The target is the tellurite resistance protein TerB from Enhygromyxa salina, or possibly one domain of it: MAERDRILASLRVWVATAWADGTIADPERAALRRLIGYAQISEAEKAEAQTWLDSPINLEVGDLHELSLVRRQFIYRVAAALTRVDDNVDSAERALLDKLRAALDVDPGEAAEPDPE

The starting design is a 65-residue minibinder: MSEAVEELLEELKKLEGKSEEDVVFAAVFAVLRVFTRYRHRLSPEEREKLEKIADKYLDRFFEFL

Co-folded model of the target and the binder:
């Protein structure tokens, strides 16, 4: 899987996760818009990804499940962190994060935090 | 006095001693949280300063994918 394809697929997963309850909160939308703007992808790909913020998309991991554990775990860490940007993680977001964790086959651990204290 | 820039710098100080991946991850999300918290109160100058700080980490962030 080419690097740009991995980036675009990861962005799609993060946006889909944000749509968990059928809406994206303004803080989470702002964060996703900024991440898309910084991504190492073409301008056409950025424009496409920005349209994903306009209506709900389905969570589909595609070929991301074939990546190394480290990469799959990083993708999950980002999704979980994005849901906390607006200070509110509801049951729909938690359920979709569980689905994402299963689809990526990653350890649910302590959200992969480096400080176990 | 720029509350947003000070908050970001305080968050970045806490990252000393962590692995590169953990530093980059935490720094990016600190940036995103600060932009989110202050989204209605940033001057163009403050936004530019925050973006310059963010650039140091966001290129590395996407290299972990």
């Amino acid at each position: 899987m080419a690097e740009r394809d991995r980036i675009l697929a990861s962005l799609r997963v993060w946006v889909a996760t944000a749509w968990a309850d059928g809406t994206i909160a303004d803080p989470e939308r702002a964060a996703l818009r900024r991440l898309i703007g910084y991504a190492q992808i073409s301008e056409a790909e950025k424009a496409e990804a920005q349209t994903w913020l306009d209506s709900p998309i389905n969570l589909e991991v595609g070929d991301l499940h074939e990546l190394s554990l480290v990469r799959r775990q990083f993708i999950y860490r980002v999704a979980a962190a994005l849901t906390r940007v607006d200070d509110n993680v509801d049951s729909a977001e938690r359920a979709l994060l569980d689905k994402l964790r299963a689809a990526l086959d990653v350890d649910p651990g302590e959200a992969a935090e480096p400080d176990p204290e | 006095m720029s509350e947003a820039v000070e908050e970001l710098l305080e968050e970045l100080k806490k990252l000393e001693g962590k692995s590169e991946e953990d530093v980059v991850f935490a720094a990016v999300f600190a940036v995103l949280r600060v932009f989110t918290r202050y989204r209605h109160r940033l001057s163009p100058e403050e936004r530019e300063k925050l973006e310059k700080i963010a650039d140091k980490y966001l290129d590395r962030f996407f290299e972990f994918l």

The site is mostly helical. The target's Ile7, Trp14, Leu35, Tyr38, Phe74, Val78 and Ala81 offer a largely hydrophobic surface, accompanied by the charged Arg6, Arg34, Arg71 and Arg77. The binder meets it with its second and third helices and its C-terminal residue. All structures and outcomes described here are computed, and none has been measured in a laboratory. Each round makes one or more swaps in the template, the best binder so far.

What happens with Leu65→Val, at the binder's tail? The leucine rests against the target's Ile7, Ser10, Trp14, Phe74 and Ile75, with backbone hydrogen bonding to Arg6 and Arg71. The variant ranks far lower, and the starting design remains the template. No reliable bound arrangement emerges, so there are no new contacts to explain the drop.

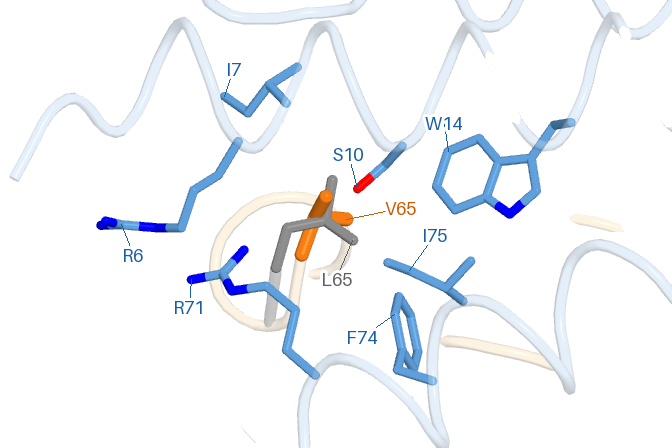
Leu65→Val is shown with the old side chain in gray, the new one in orange, and target residues including Ile7, Trp14 and Phe74 in blue. In every panel, a dashed line is a polar contact in that particular model; the description keeps to bonds found in a majority of the models.

How does Phe35→Trp fare, where the second helix leans on the target's Arg34? It is predicted to be harmless but brings no gain, and is not kept. The tryptophan reaches the target's Tyr38 as well as Arg34, while the binder's Leu32 loses touch with Arg34, so gain and loss may cancel.

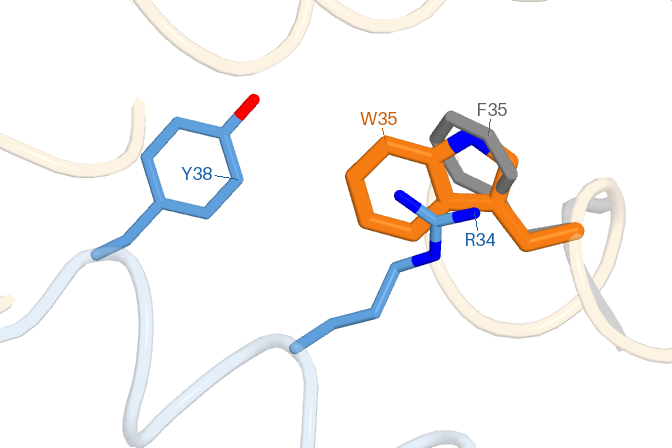
Phe35→Trp appears beside the target's Arg34 and Tyr38.

And what of Phe25→Trp, on the same helix? This phenylalanine sits among the target's Phe74, Arg77, Val78 and Ala81. The modelled interface deteriorates sharply, and the swap is dropped. The binder can no longer be placed with confidence, perhaps because the larger indole ring does not fit.

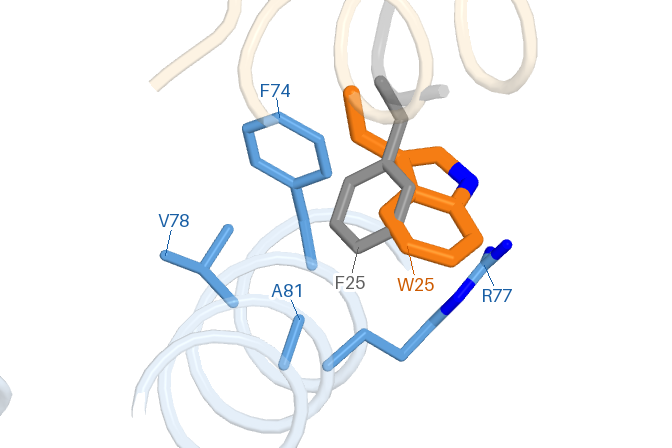
Phe25→Trp is drawn among the target's Phe74, Arg77, Val78 and Ala81.

What if Phe25→Ala takes the ring away from those same neighbors? The ranking hardly moves, and the template stays. Alanine still touches the target's Arg77 and Val78, although the binder's Leu32, Phe62 and Leu65 each give up some packing. An aromatic ring appears dispensable at this position.

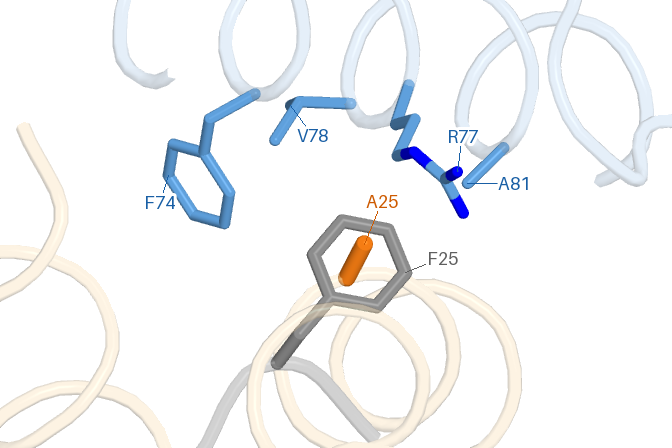
Phe25→Ala faces the target's Phe74, Arg77, Val78 and Ala81.

What comes of pairing Leu32→Lys with Glu63→Met? Leu32, on the second helix, lies against the target's Ala31, Arg34 and Leu35, while Glu63, on the third, only grazes the target's Arg71. The pair is predicted to be very harmful and is discarded, with no dependable model of the complex. A positive charge beside hydrophobic residues and an arginine is a plausible cause, but the methionine cannot be cleared.

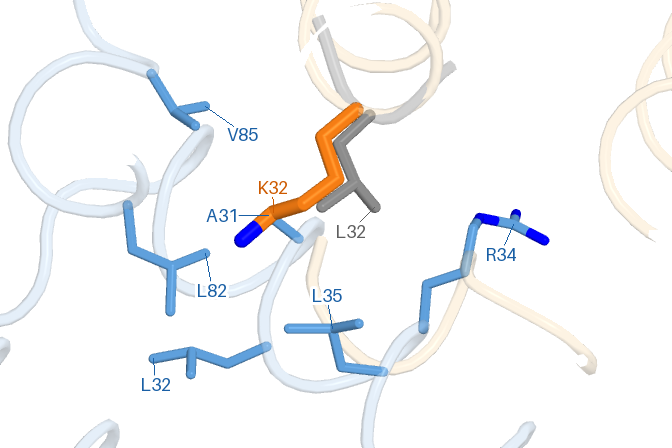
Leu32→Lys, overlaid on the template's pose, is shown near the target's Ala31, Arg34 and Leu35.

How does the binder respond to Leu32→Ala with Phe61→Val? The leucine covers the target's Ala31, Arg34 and Leu35, and Phe61 reaches from the third helix to the target's Trp14, Phe74 and Val78. This design ranks far below the template and is set aside. Its placement becomes uncertain, possibly because too much hydrophobic bulk is gone, though either swap could be responsible.

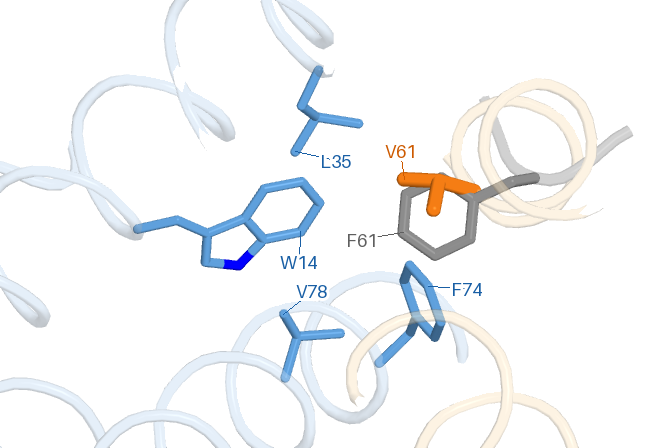
Phe61→Val is pictured with the target's Trp14, Leu35, Phe74 and Val78.

What does Phe35→Gln do, exchanging the ring beside the target's Arg34 for a polar amide? The modelled interface improves, and this variant becomes the template. Glutamine lies against Arg34 just as phenylalanine did, so the contacts do not explain the gain. A flexible polar side chain may simply suit a charged neighbor better than either aromatic tried here.

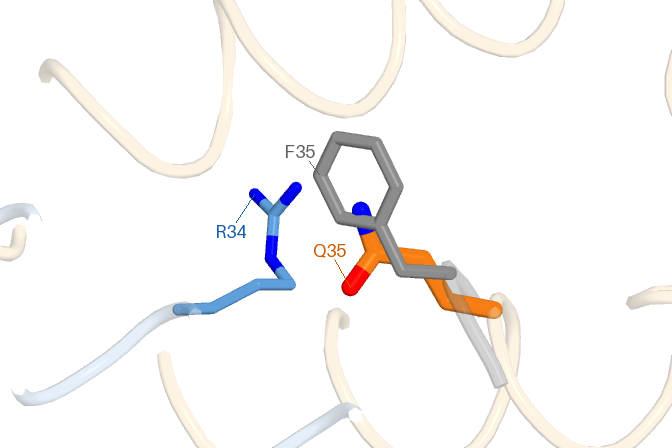
Phe35→Gln sits next to the target's Arg34.

Where do Glu63→Asp and Phe64→Ala take this new template? On the third helix, Glu63 brushes the target's Arg71 and Phe64 meets the target's Phe74. The variant ranks lower and is not retained. Asp63 lands near the target's similarly charged Glu3, and while Ala64 still touches Phe74, the binder's Glu21 no longer does. Repulsion, thinner packing or both could account for the decline.

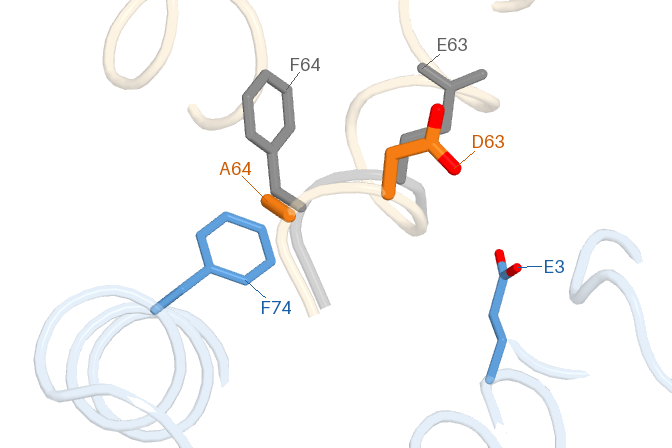
Glu63→Asp and Phe64→Ala are shown with the target's Glu3 and Phe74.

What follows from Phe29→His, one ring for another in the middle of the second helix? The phenylalanine nestles against the target's Val78, Ala81 and Leu82. The swap is predicted to be severely harmful, so Phe29 stays. No trustworthy complex results, and a likely reason is that these aliphatic neighbors offer no side-chain partners for histidine's polar nitrogens.

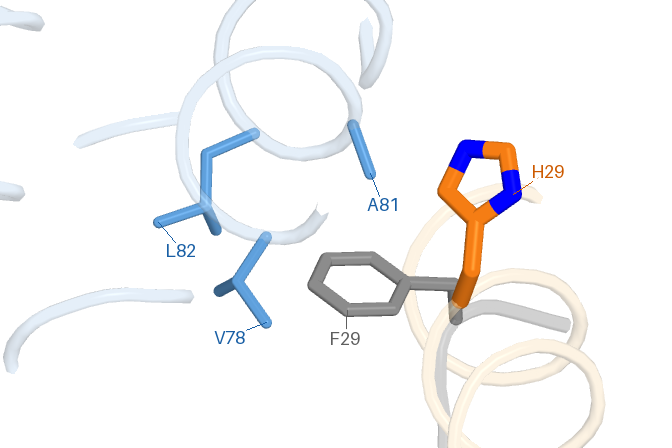
Phe29→His is drawn against the target's Val78, Ala81 and Leu82.

How do Phe25→Asp and Thr36→Ile work out together? Phe25 contacts the target's Phe74, Arg77, Val78 and Ala81, and Thr36, farther along the helix, touches the target's Pro27. The design ranks much lower, has no convincing bound position and is dropped. Since alanine is tolerated at position 25, burying a charge seems a likelier cause than losing the ring, although the isoleucine may contribute.

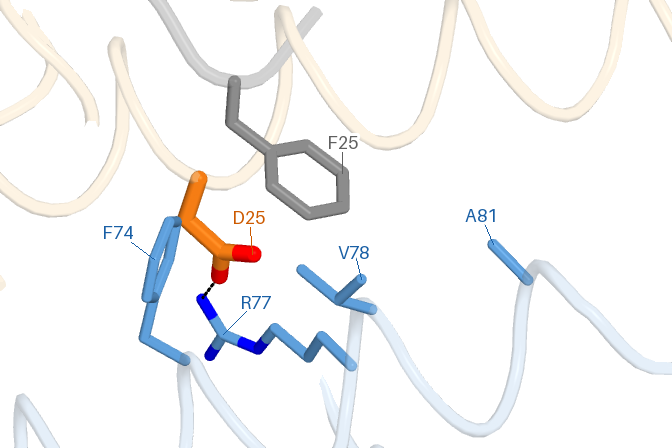
Phe25→Asp appears among the target's Phe74, Arg77, Val78 and Ala81.

What is the effect of Asp55→Ala? In the current template, this third-helix aspartate makes only glancing contact with the target's Tyr38. The modelled interface holds roughly steady, and Asp55 is retained. Alanine finds no lasting partner, which suggests that the position contributes little in this template.

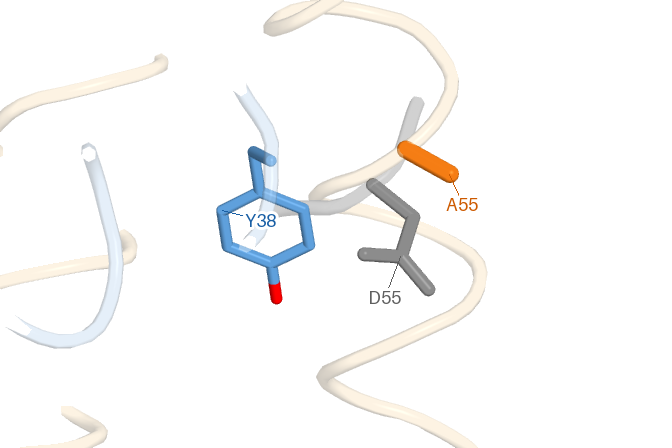
Asp55→Ala is shown near the target's Tyr38.

What does Phe61→Arg bring to the third helix? The phenylalanine presses on the target's Trp14, Phe74 and Val78. The modelled interface deteriorates greatly, and the template stays as it is. The binder finds no reliable placement, probably because a charged guanidinium group is costly to bury among these nonpolar residues.

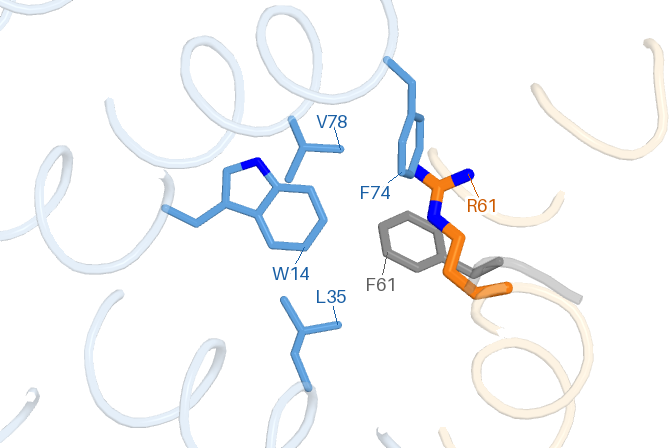
Phe61→Arg is drawn with the target's Trp14, Leu35, Phe74 and Val78.

How does Leu65→Val behave now that the binder carries Gln35? Here the leucine touches the target's Ile7, Ser10, Trp14 and Phe74, with backbone hydrogen bonds to Arg6 and Arg71. This time the swap is predicted to be harmless, though it is not adopted. Valine gives up Ile7 and Ser10 but keeps the aromatic neighbors and the hydrogen bonds. The contacts do not reveal why the result differs so much from the first round, but the contrast shows that an outcome on one template need not carry over to another.

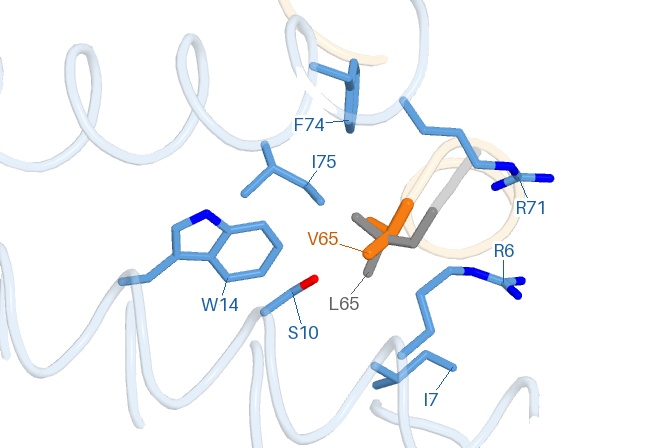
Leu65→Val appears with target residues including Arg6, Trp14, Arg71 and Phe74.

What happens when Leu32→Trp puts a larger side chain on the second helix? In this template the leucine touches the target's Ala31 and Arg34. The variant ranks higher and becomes the template, carrying both Gln35 and Trp32. Tryptophan keeps those neighbors and also reaches the target's Leu35. Elsewhere, the binder's Phe29 gains the target's Val85, and the target's Arg34 leaves the binder's Gln35 to lie against its Glu51 and form a salt bridge with its Asp55. Fuller hydrophobic coverage and the new charge pairing may both contribute.

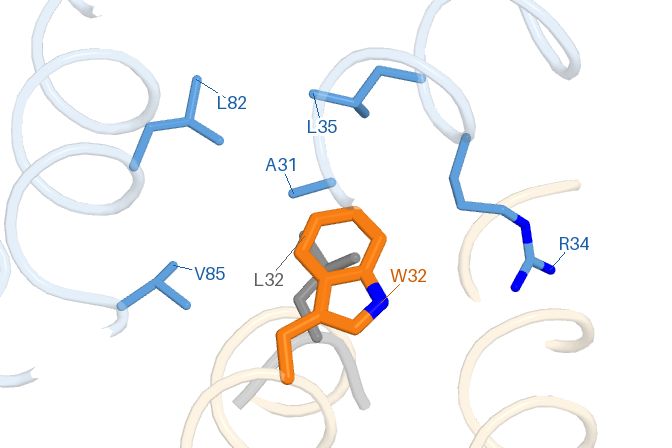
Leu32→Trp is shown with the target's Ala31, Arg34, Leu35, Leu82 and Val85.

How does Phe62→Tyr fare, adding a hydroxyl on the third helix? This ring is surrounded by the target's Ile7, Leu11, Trp14, Leu35, Tyr38 and Ala39. The ranking is essentially unchanged, and Phe62 stays. Tyrosine makes a hydrogen bond to the backbone of the target's Leu35 but loses the packing against Leu11 and Leu35, which may amount to an even trade.

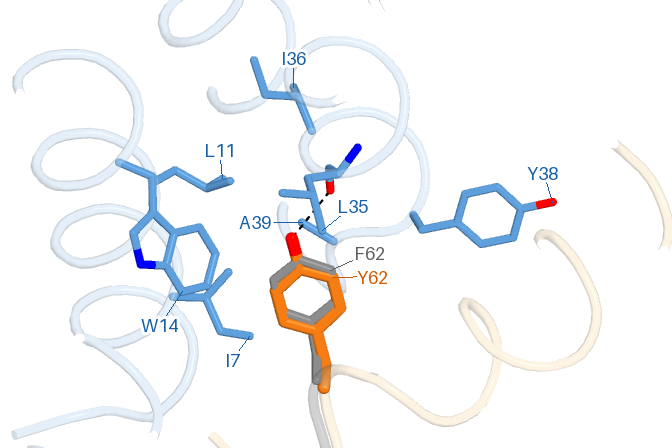
Phe62→Tyr sits among target residues including Ile7, Leu11, Trp14, Leu35 and Tyr38.

And what of Phe64→Glu with Leu65→Ile, at the end of the chain? Phe64 leans on the target's Phe74, while Leu65 contacts the target's Ile7, Ser10, Trp14, Phe74 and Ile75 and makes a backbone hydrogen bond to Arg6. The pair is predicted to be strongly harmful and is discarded. No dependable complex emerges. A charge next to Phe74 may be at fault, but so may isoleucine's different shape.

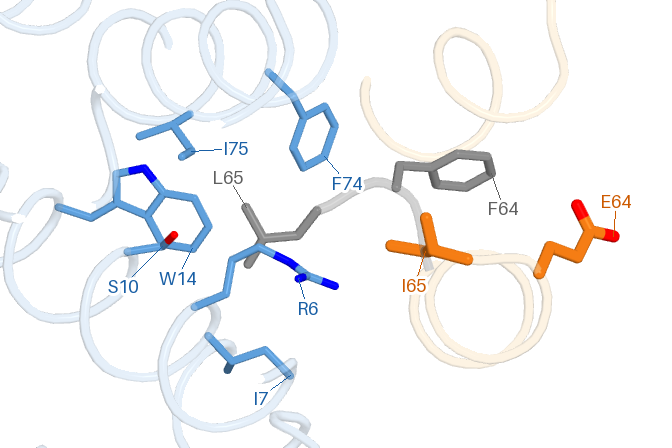
Phe64→Glu and Leu65→Ile, overlaid on the template's pose, are shown near target residues including Ile7, Trp14 and Phe74.

Where does combining Phe25→Leu with Leu65→Val lead? Phe25 meets the target's Phe74, Arg77, Val78 and Ala81, and Leu65 has the contacts just described. The modelled interface improves, and both swaps join the template. Leu25 keeps every neighbor but Ala81, while Val65 rests on the target's Trp14 and Phe74, with backbone hydrogen bonding to Arg71 as well as Arg6. The binder's Phe29 loses the target's Val85. Smaller hydrophobic side chains may let the binder settle more comfortably, but neither swap is tried alone on this template, so neither can take the credit.

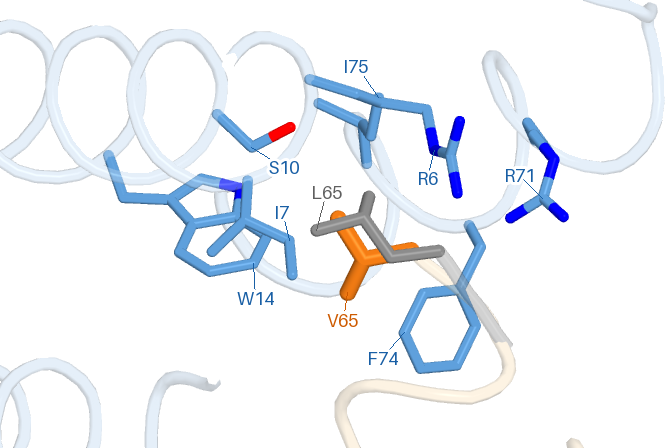
Leu65→Val is pictured beside target residues including Arg6, Trp14, Arg71 and Phe74.

What do Arg33→Lys and Thr36→His do on the second helix? Arg33 touches the target's Val85, and Thr36 the target's Pro27 and Asp86. The design ranks about level with the template and is not kept. Both new side chains preserve those contacts. Lys33 adds a salt bridge with the target's Asp87, but the binder's Glu21 loses its bridge with the target's Arg77, so the changes may offset each other.

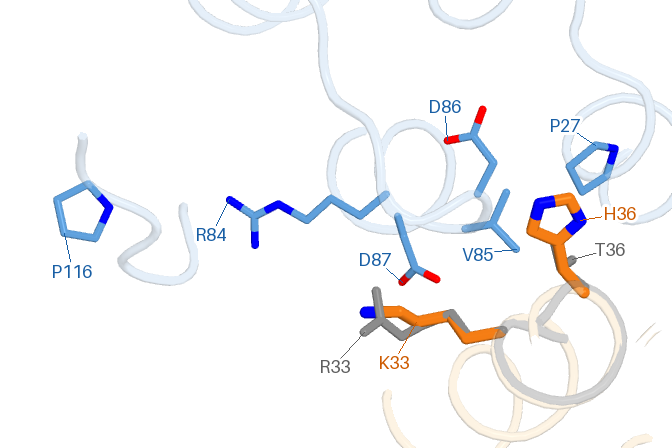
Arg33→Lys and Thr36→His appear with target residues including Pro27, Val85, Asp86 and Asp87.

The best design overall carries Phe25→Leu, Leu32→Trp, Phe35→Gln and Leu65→Val. It ranks far higher than the start, and its interface is predicted with confidence. Its sequence is: MSEAVEELLEELKKLEGKSEEDVVLAAVFAVWRVQTRYRHRLSPEEREKLEKIADKYLDRFFEFV

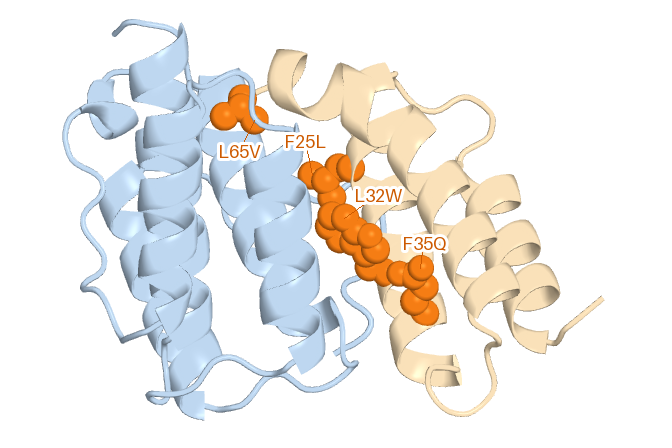
The whole final complex is shown with the target in pale blue, the binder in pale orange, and the side chains that differ from the start as orange spheres.

The predictions favor a binder with a broad hydrophobic center. Its Phe29 covers the target's Val78, Ala81 and Leu82, its Trp32 reaches the target's Ala31, Arg34 and Leu35, and its Phe61 and Phe62 share the target's Trp14 and Leu35, with tyrosine also tolerated at 62. Around the target's Phe74, they favor keeping Phe64 and pairing Leu25 with Val65, although valine's effect depends on the rest of the binder. Binder position 25 accepts alanine, leucine or phenylalanine, but tryptophan appears too large.

At the rim, the predictions favor glutamine over an aromatic at binder position 35. The best model also pairs acids with the target's arginines, the binder's Glu21 and Asp22 with Arg77 and its Glu51 and Asp55 with Arg34, though no round isolates the worth of those bridges. The clearest things to avoid are histidine at binder position 29 and arginine at 61. Paired swaps also warn, less directly, against charges at 25, 32 and 64, and against shrinking 32 and 61 together.